# Fitting a nanobody to the helical face of a Nif11 domain

A helical surface that mixes oily and charged side chains poses a double problem: a binder must cover the nonpolar patches without stranding the polar groups beside them. The surface here belongs to a bacterial Nif11 domain-containing protein, and the binder is a 120-residue nanobody. Nothing was measured experimentally; all structures and binding effects are computational predictions.

Target sequence: MTVANAQTFIKRGLIDSELRARLNRASDSGEIQKILEEENMGFTPGEFDEAFHHALTDCQTTDAANQTKEFKGWWDLLFQTF

Starting nanobody: QVQLQESGGGLVQPGGSLRLSCAASGLISDDNMMSWYRQAPGKERELVATTLSISGRIQYADSVKGRFTISRDNAKNTVSLQMNSLKPEDTAVYYCNLLDFLDYGFESYWGQGTQVTVSS

The two are predicted to dock like this:
Amino acid sequence: MTVANAQTFIKRGLIDSELRARLNRASDSGEIQKILEEENMGFTPGEFDEAFHHALTDCQTTDAANQTKEFKGWWDLLFQTF
Amino acid sequence: QVQLQESGGGLVQPGGSLRLSCAASGLISDDNMMSWYRQAPGKERELVATTLSISGRIQYADSVKGRFTISRDNAKNTVSLQMNSLKPEDTAVYYCNLLDFLDYGFESYWGQGTQVTVSS
């Protein structure tokens, strides 16, 4: 469980459609956590929030910032209230 | 390219019902998320209900659980929101959102909104 794991998740989740599809098929937050642990990307909600801030700050273009915000929107809806 | 059209809003009395509909047109991936949001005057836009295309997973805001039902027709890319037992606090503009999961990233689309007013 680390901020670095959450940063890795954001980077992979933006470009890895198969990972997103696996997560979208999950039936609850426990299944989500299991998928992330299997991928060595375990993190807490606070670690995700910190990683999101880093990712947003690192964006060099409006398009990158919008993608990062859409990722957070998706994650929030998928996992509900992280 | 993708366009969302909401319909079904209107004026109803407390305790009444309305059914909202949102039709998405254009080229959309099989894997996507359709949601209903609402925004009351002077408030932030808030999630009401969401559904995933592949799993069919559904989430509701606590304030609408048991009263609202989201349903989806994947063949038509149409999502509906059945709103029962309406209260004055449900008064808002209701927006449809589609989040399309691309090979690289996401694309988000919003409708123009449909007004729902619950008043005596």
């Amino acid at each position: 469980m680390t901020v670095a794991n959450a940063q890795t998740f954001i980077k992979r989740g933006l470009i890895d459609s198969e990972l997103r599809a696996r997560l979208n098929r999950a039936s609850d937050s426990g299944e989500i956590q299991k998928i992330l642990e299997e991928e060595n990307m375990g993190f807490t909600p606070g670690e995700f929030d910190e990683a999101f801030h880093h990712a947003l700050t690192d964006c060099q273009t409006t398009d990158a910032a919008n993608q990062t915000k859409e990722f957070k929107g998706w994650w929030d809806l998928l996992f509900q209230t992280f | 390219q993708v366009q969302l059209q909401e319909s079904g809003g209107g004026l109803v009395q407390p305790g009444g019902s309305l059914r909202l509909s949102c039709a998405a047109s254009g080229l959309i991936s099989d894997d996507n998320m359709m949601s209903w949001y609402r925004q009351a005057p002077g408030k932030e836009r808030e999630l009401v209900a969401t559904t995933l295309s592949i799993s069919g997973r559904i989430q509701y805001a606590d304030s609408v659980k048991g009263r609202f039902t989201i349903s989806r027709d994947n063949a038509k890319n149409t999502v509906s929101l059945q709103m029962n037992s309406l209260k004055p606090e449900d008064t808002a503009v209701y927006y449809c959102n589609l989040l399309d999961f691309l090979d690289y990233g996401f694309e988000s689309y919003w409708g123009q909104g449909t007004q729902v007013t619950v008043s005596s």

Numbering is sequential along each chain and follows no antibody scheme. At the outset, the binder's CDR1 and CDR2 loops reach target N24, R25, L77 and L78, while CDR3 spreads from target L14 and R20 to E70, F71 and W74. Each mutant is built on the best design so far, called the baseline, and compared with it.

## 1. L to F at position 52 and F to W at position 106

Binder L52, in CDR2, rests against target N24. F106, in CDR3, lies among target L14, R20, E70, F71 and W74, and its backbone hydrogen-bonds to Q67.

In the model, this mutant seems to bind far more strongly than the starting design, and it becomes the baseline. F52 reaches target W74, L77, L78 and T81. W106 lies against L14, R20, Q67, E70 and F71 and hydrogen-bonds to E70. Binder S55 and G105 lose hydrogen bonds, but the larger rings probably repay this by covering more nonpolar surface. This pair alone cannot apportion the credit.

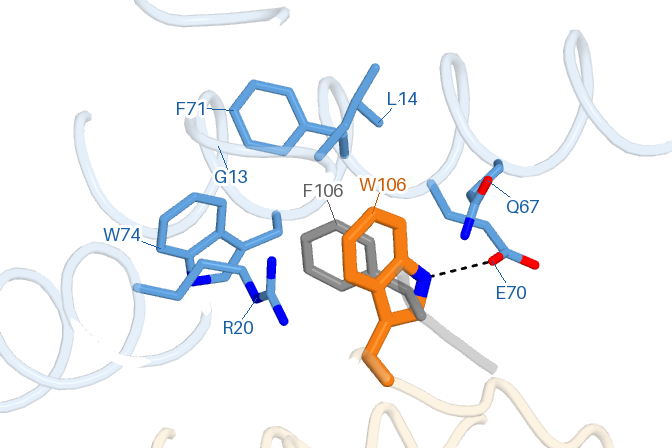
F to W at position 106 near target L14, R20, E70 and F71, with the old side chain gray, the new one orange and target residues blue. Each close-up shows one of several predicted models, with close polar atoms joined by dashes; the text follows the consensus of the predictions, so the two can differ.

## 2. R to M at position 57 and W to H at position 106

Binder R57, in CDR2, hydrogen-bonds to the backbone of target S27 and touches T81 and F82. W106 spans the site from target L14 to F71.

Following these swaps, predicted binding is much weaker. M57 contacts target L78 and F82 but makes no hydrogen bond. H106 keeps the bond to E70 while losing L14 and R20. Retaining that bond is apparently not enough, though either swap could cause the decline.

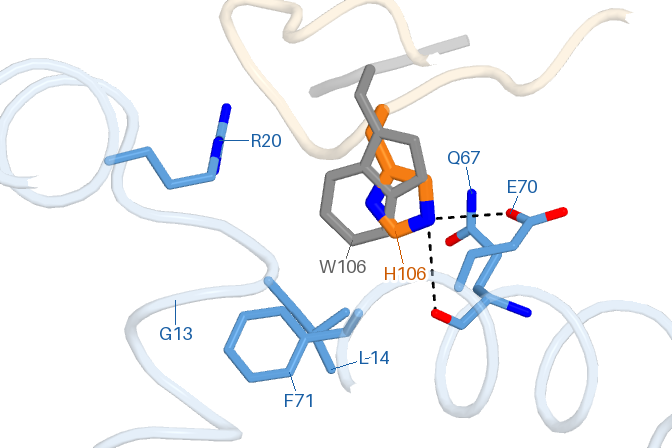
W to H at position 106, with target L14, R20, Q67, E70 and F71.

## 3. D to Q at position 31 and W to D at position 106

Binder D31, in CDR1, leans on target N24 and hydrogen-bonds to it. W106 supplies a broad ring and a hydrogen bond to target E70.

Predicted affinity falls far below the baseline, and the model finds no reliable way to dock the mutant. A small carboxylate near E70 could plausibly bring repulsion as well as lost packing, but its effect cannot be separated from that of Q31.

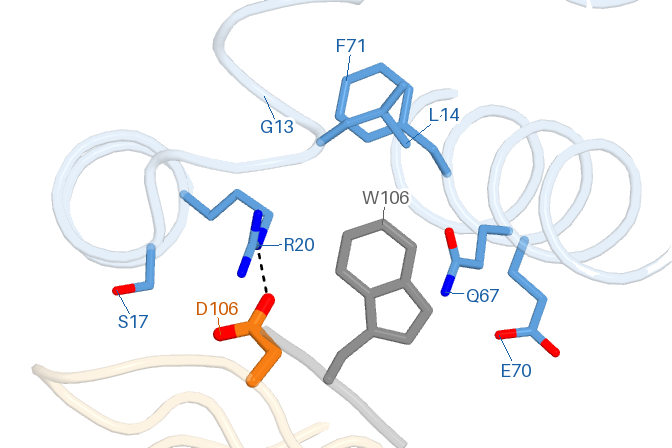
W to D at position 106, with target L14, R20, E70 and F71.

## 4. G to S at position 105

Binder G105, in CDR3, hydrogen-bonds to target R20 through its backbone.

With serine in place, the binder plausibly binds less well, as modelled. The backbone at 105 now bonds to target Q67, and binder D103 loses its backbone bond to target S17. New contacts, including binder S108 with target E70, do not compensate. The loop appears to rearrange to accommodate a side chain.

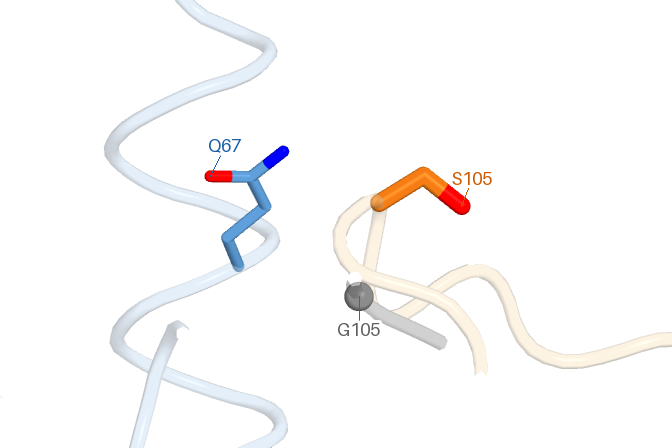
G to S at position 105 beside target Q67, with the old binder laid onto the new pose.

## 5. Y to E at position 104

Binder Y104, in CDR3, only grazes target R20.

This variant seems to bind about as strongly as the baseline in the prediction, and the swap is not kept. E104 merely brushes target S17 and R20, forming no salt bridge. A position so lightly engaged probably cares little whether it carries a ring or a charge.

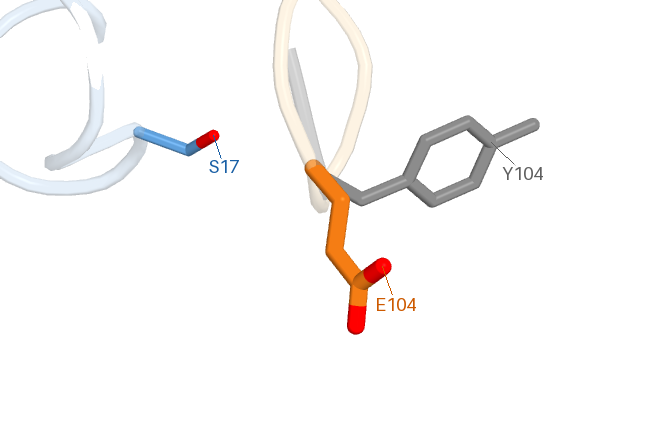
Y to E at position 104, with target S17.

## 6. G to A at position 105

This swap adds a methyl group to the CDR3 glycine whose backbone bonds to target R20.

Following the change, computed binding is much weaker. The bond to R20 survives, and only the contact of binder R57 with target T81 disappears, which hardly explains so large a drop. Since serine is also disfavored, the loop may need backbone angles or close quarters that suit glycine.

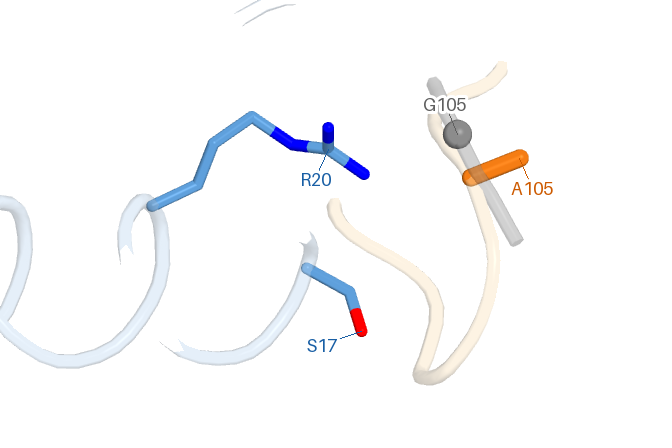
G to A at position 105, with target S17 and R20.

## 7. F to R at position 52

Binder F52 sits against target W74, L77, L78 and T81.

Predicted affinity is greatly diminished, and no dependable complex emerges. The likely reason is that a charged guanidinium group would have to shed water to occupy a largely nonpolar patch.

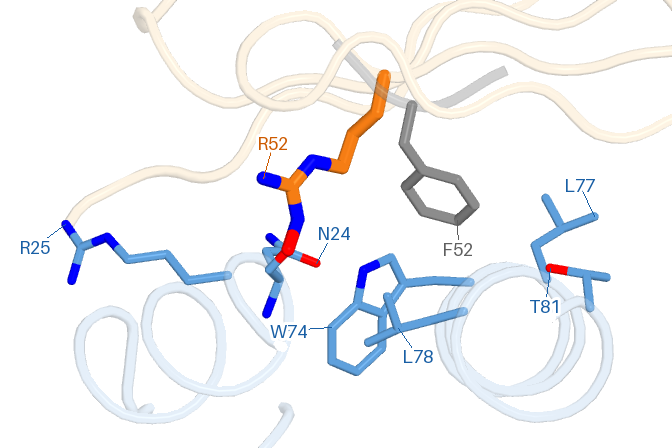
F to R at position 52, with target N24, W74, L77 and L78.

## 8. F to L at position 52

The same CDR2 ring, which covers target W74, L77, L78 and T81, reverts to the starting leucine.

With leucine restored, the binder is expected to bind less well. L52 reaches only target N24 and L77, and binder L99 loses touch with target W74. Hydrophobicity alone seems insufficient here, with the ring's breadth also counting. This reversal supports a contribution from F52 in mutant 1.

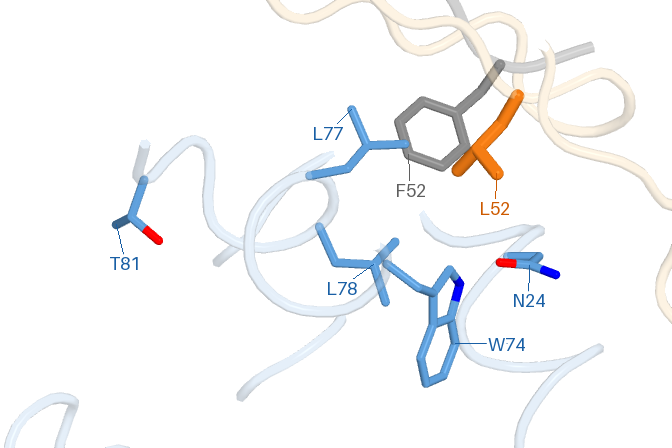
F to L at position 52, with target N24, W74, L77 and L78.

## 9. L to M at position 99

Binder L99, near the start of CDR3, lies against target W74.

The methionine variant appears to bind more strongly in the model and becomes the baseline. M99 touches the same tryptophan, while binder F52 and R57 lose contact with target T81, so the contacts do not account for the gain. A flexible, unbranched chain with a polarizable sulfur may fit the indole better.

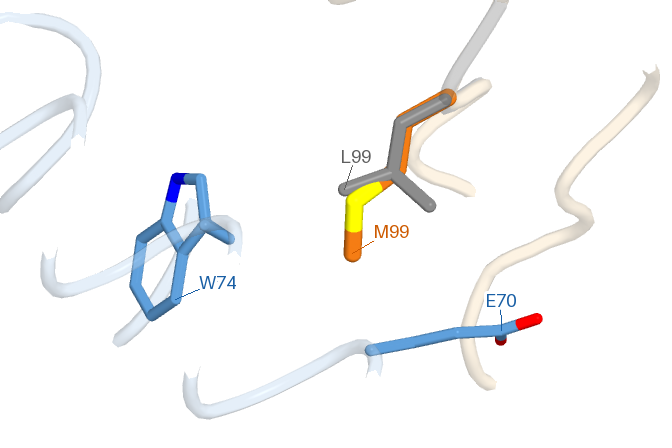
L to M at position 99, with target E70 and W74.

## 10. D to G at position 31

Binder D31 both touches and hydrogen-bonds to target N24.

Following this swap, predicted binding drops sharply, and the model cannot place the binder with confidence. Glycine removes the side chain that meets N24 and may also loosen CDR1. Because the swap stands alone, the loss can be assigned to position 31.

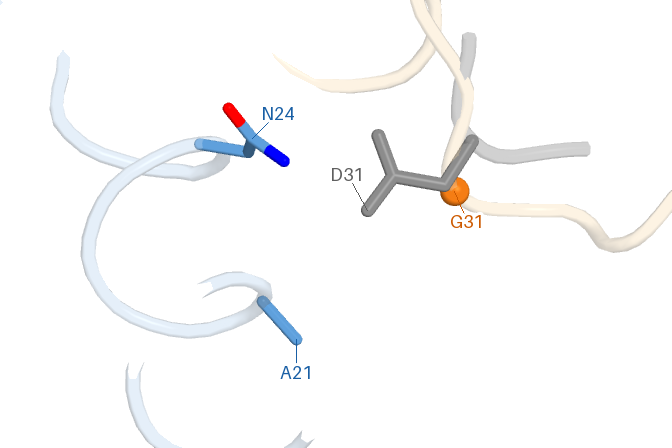
D to G at position 31, with target A21 and N24.

## 11. M to F at position 33 and R to E at position 57

Binder M33, in CDR1, contacts target W74 and L77. In the current baseline, R57 hydrogen-bonds to target T81 and rests on F82.

Computed affinity is far lower than the baseline's. The binder adopts a different pose, with F33 against target G73 and L77 and with E57 in a salt bridge to target R20. Added bulk, reversed charge or both may displace it. A new salt bridge is evidently no guarantee of a better interface.

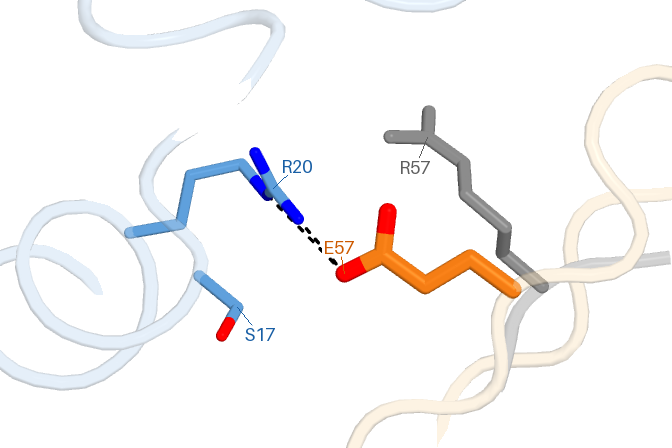
R to E at position 57 near target S17 and R20, with the old binder laid onto the new pose.

## 12. L to R at position 102

Binder L102, in CDR3, makes only glancing contact with target S17 and R20.

With arginine in place, the binder plausibly binds about the same, as modelled, and the baseline stays. R102 hydrogen-bonds to target S17 through its backbone, which needs no particular side chain. The arginine itself probably remains in solvent.

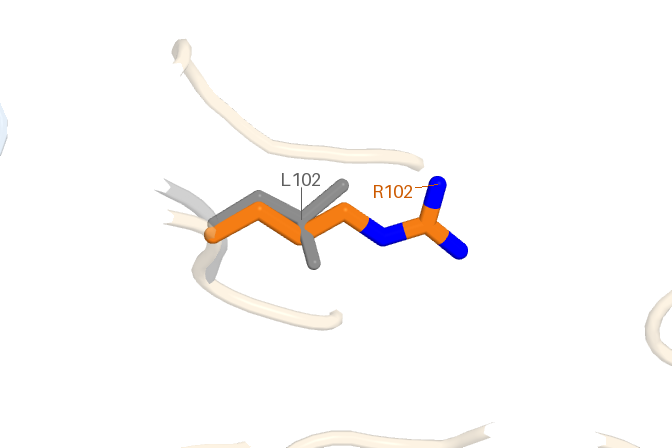
L to R at position 102, with no target residue near enough to be drawn.

## 13. D to T at position 31 and D to L at position 103

Binder D31 hydrogen-bonds to target N24, while D103, in CDR3, bonds to target S17 through its backbone.

This mutant seems to bind far less strongly in the prediction, and it yields no trustworthy pose. Given the glycine result, losing D31 could be sufficient cause. The role of L103 remains unresolved.

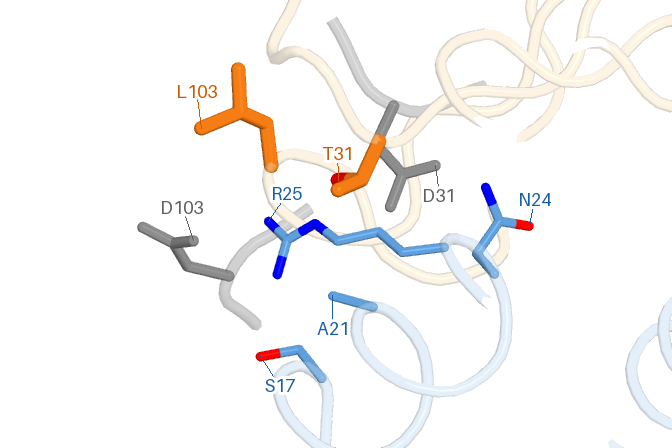
D to T at position 31 and D to L at position 103, with target S17, A21, N24 and R25.

## 14. W to I at position 106

Binder W106 contacts target L14, R20, Q67, E70 and F71 and hydrogen-bonds to E70.

Following this swap, modelled binding is much weaker. I106 touches R20, E70, F71 and W74 and bonds to Q67 through its backbone, but it misses L14 and the bond to E70. Binder T50 and F52 also lose target L77. A short, branched chain is probably a poor substitute for a flat indole.

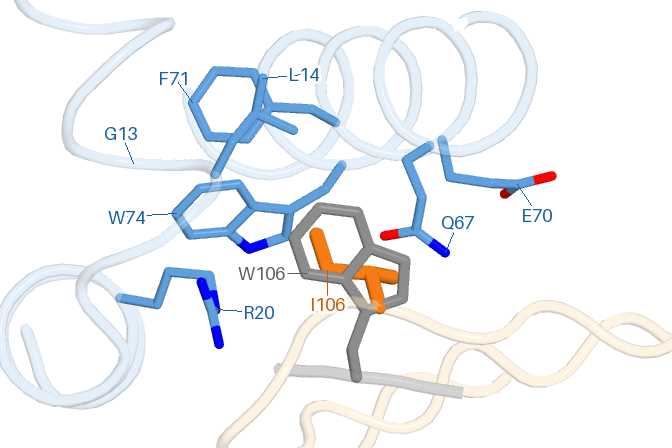
W to I at position 106, with target L14, R20, E70, F71 and W74.

## 15. M to F at position 99 and W to F at position 106

Binder M99 rests on target W74, and W106 extends from target L14 to its hydrogen-bond partner E70.

Predicted affinity is sharply reduced. F99 touches both E70 and W74, while F106 retains R20, E70 and F71 but gives up L14 and the hydrogen bond to E70. A rigid ring at 99 may fit awkwardly, although the two effects are mixed here.

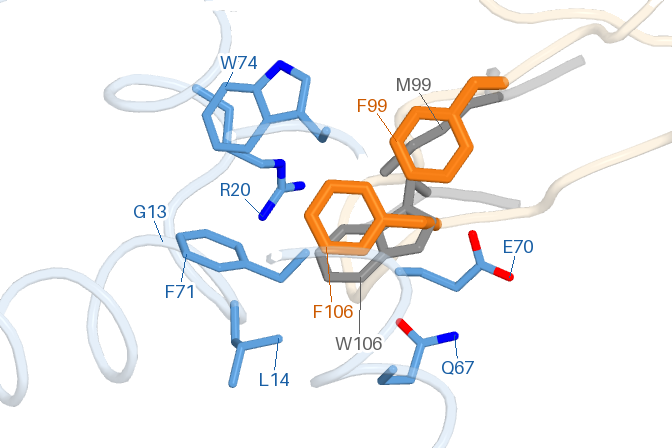
M to F at position 99 and W to F at position 106, with target L14, R20, E70, F71 and W74.

## 16. W to F at position 106

Here only the tryptophan changes, replacing the indole that contacts target L14 and bonds to E70.

With phenylalanine in place, the binder is expected to bind less well. F106 touches R20, E70, F71 and W74 but loses both of those interactions, and binder D103 and G105 lose their backbone bonds to target S17 and R20. Tryptophan probably gains by combining size with a hydrogen-bond donor. The decline is milder than in mutant 15, suggesting that F99 carries its own cost.

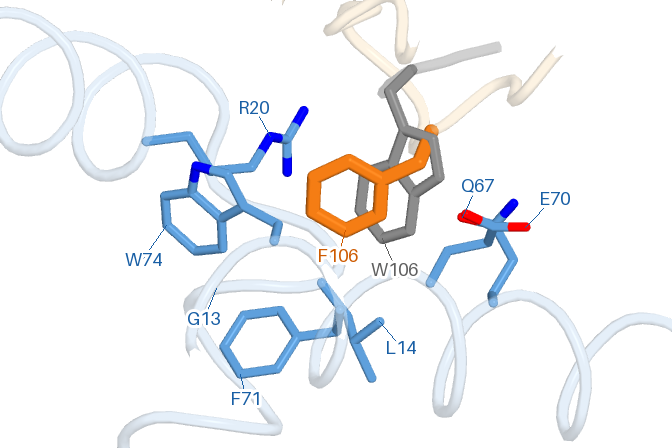
W to F at position 106, with target L14, R20, E70, F71 and W74.

## 17. D to I at position 31 and R to L at position 57

Binder D31 hydrogen-bonds to target N24, and R57 bonds to target T81 while touching F82.

In the model, this variant seems to bind far less strongly than the baseline. I31 lies against target A21 and N24, and L57 against L78, but neither makes a hydrogen bond. Trading polar partners for nonpolar contact appears costly, though the share of each swap is unknown.

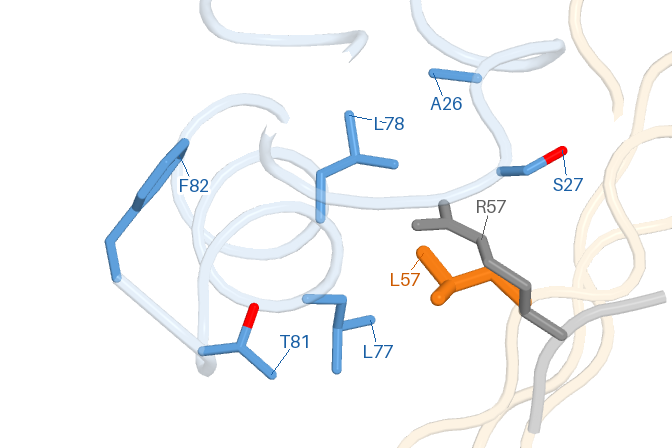
R to L at position 57, with target S27, L78, T81 and F82.

## 18. T to G at position 50

Binder T50, in CDR2, presses against target L77.

Following this swap, predicted binding is stronger, and G50 is carried forward. Glycine scarcely reaches L77, but binder F52 gains packing against target W74, and R57 meets target S27 and D28. Removing a branched side chain may let its neighbors settle more closely.

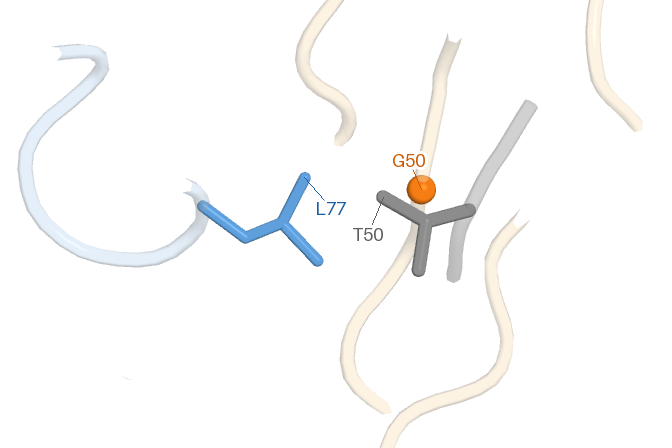
T to G at position 50, with target L77.

## What this target asks of a binder

The best design is mutant 18, which carries G50, F52, M99 and W106 and is predicted to bind far more strongly than the starting nanobody, with a confidently modelled interface.

Final sequence: QVQLQESGGGLVQPGGSLRLSCAASGLISDDNMMSWYRQAPGKERELVAGTFSISGRIQYADSVKGRFTISRDNAKNTVSLQMNSLKPEDTAVYYCNLMDFLDYGWESYWGQGTQVTVSS

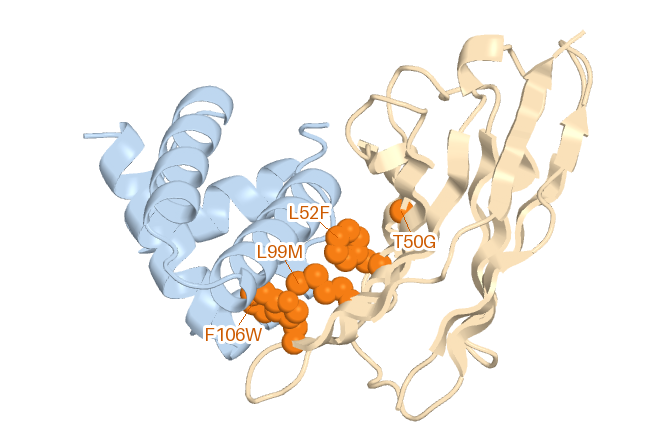
The whole final complex, with the target pale blue, the binder pale orange and side chains that differ from the start as orange spheres.

The predictions favor nonpolar cover for target W74, L77 and L78. Binder F52 spans all three, helped by M33, L47 and F101, while M99 meets W74 and G50 seems to leave room. At position 106 they favor tryptophan, whose ring spans target L14, R20 and F71 while hydrogen-bonding to E70.

Around these anchors, the predictions favor keeping binder D31 opposite target N24 and glycine at 105, beside target S17 and R20. R57 is a reasonable residue to retain, although it is never changed alone. Positions 102 and 104 each tolerate a charged replacement without predicted gain. The changes to avoid are a positive charge or a smaller aliphatic chain at 52, smaller residues at 106, side chains at 105, loss of the aspartate at 31 and, less certainly, a phenyl ring at 99.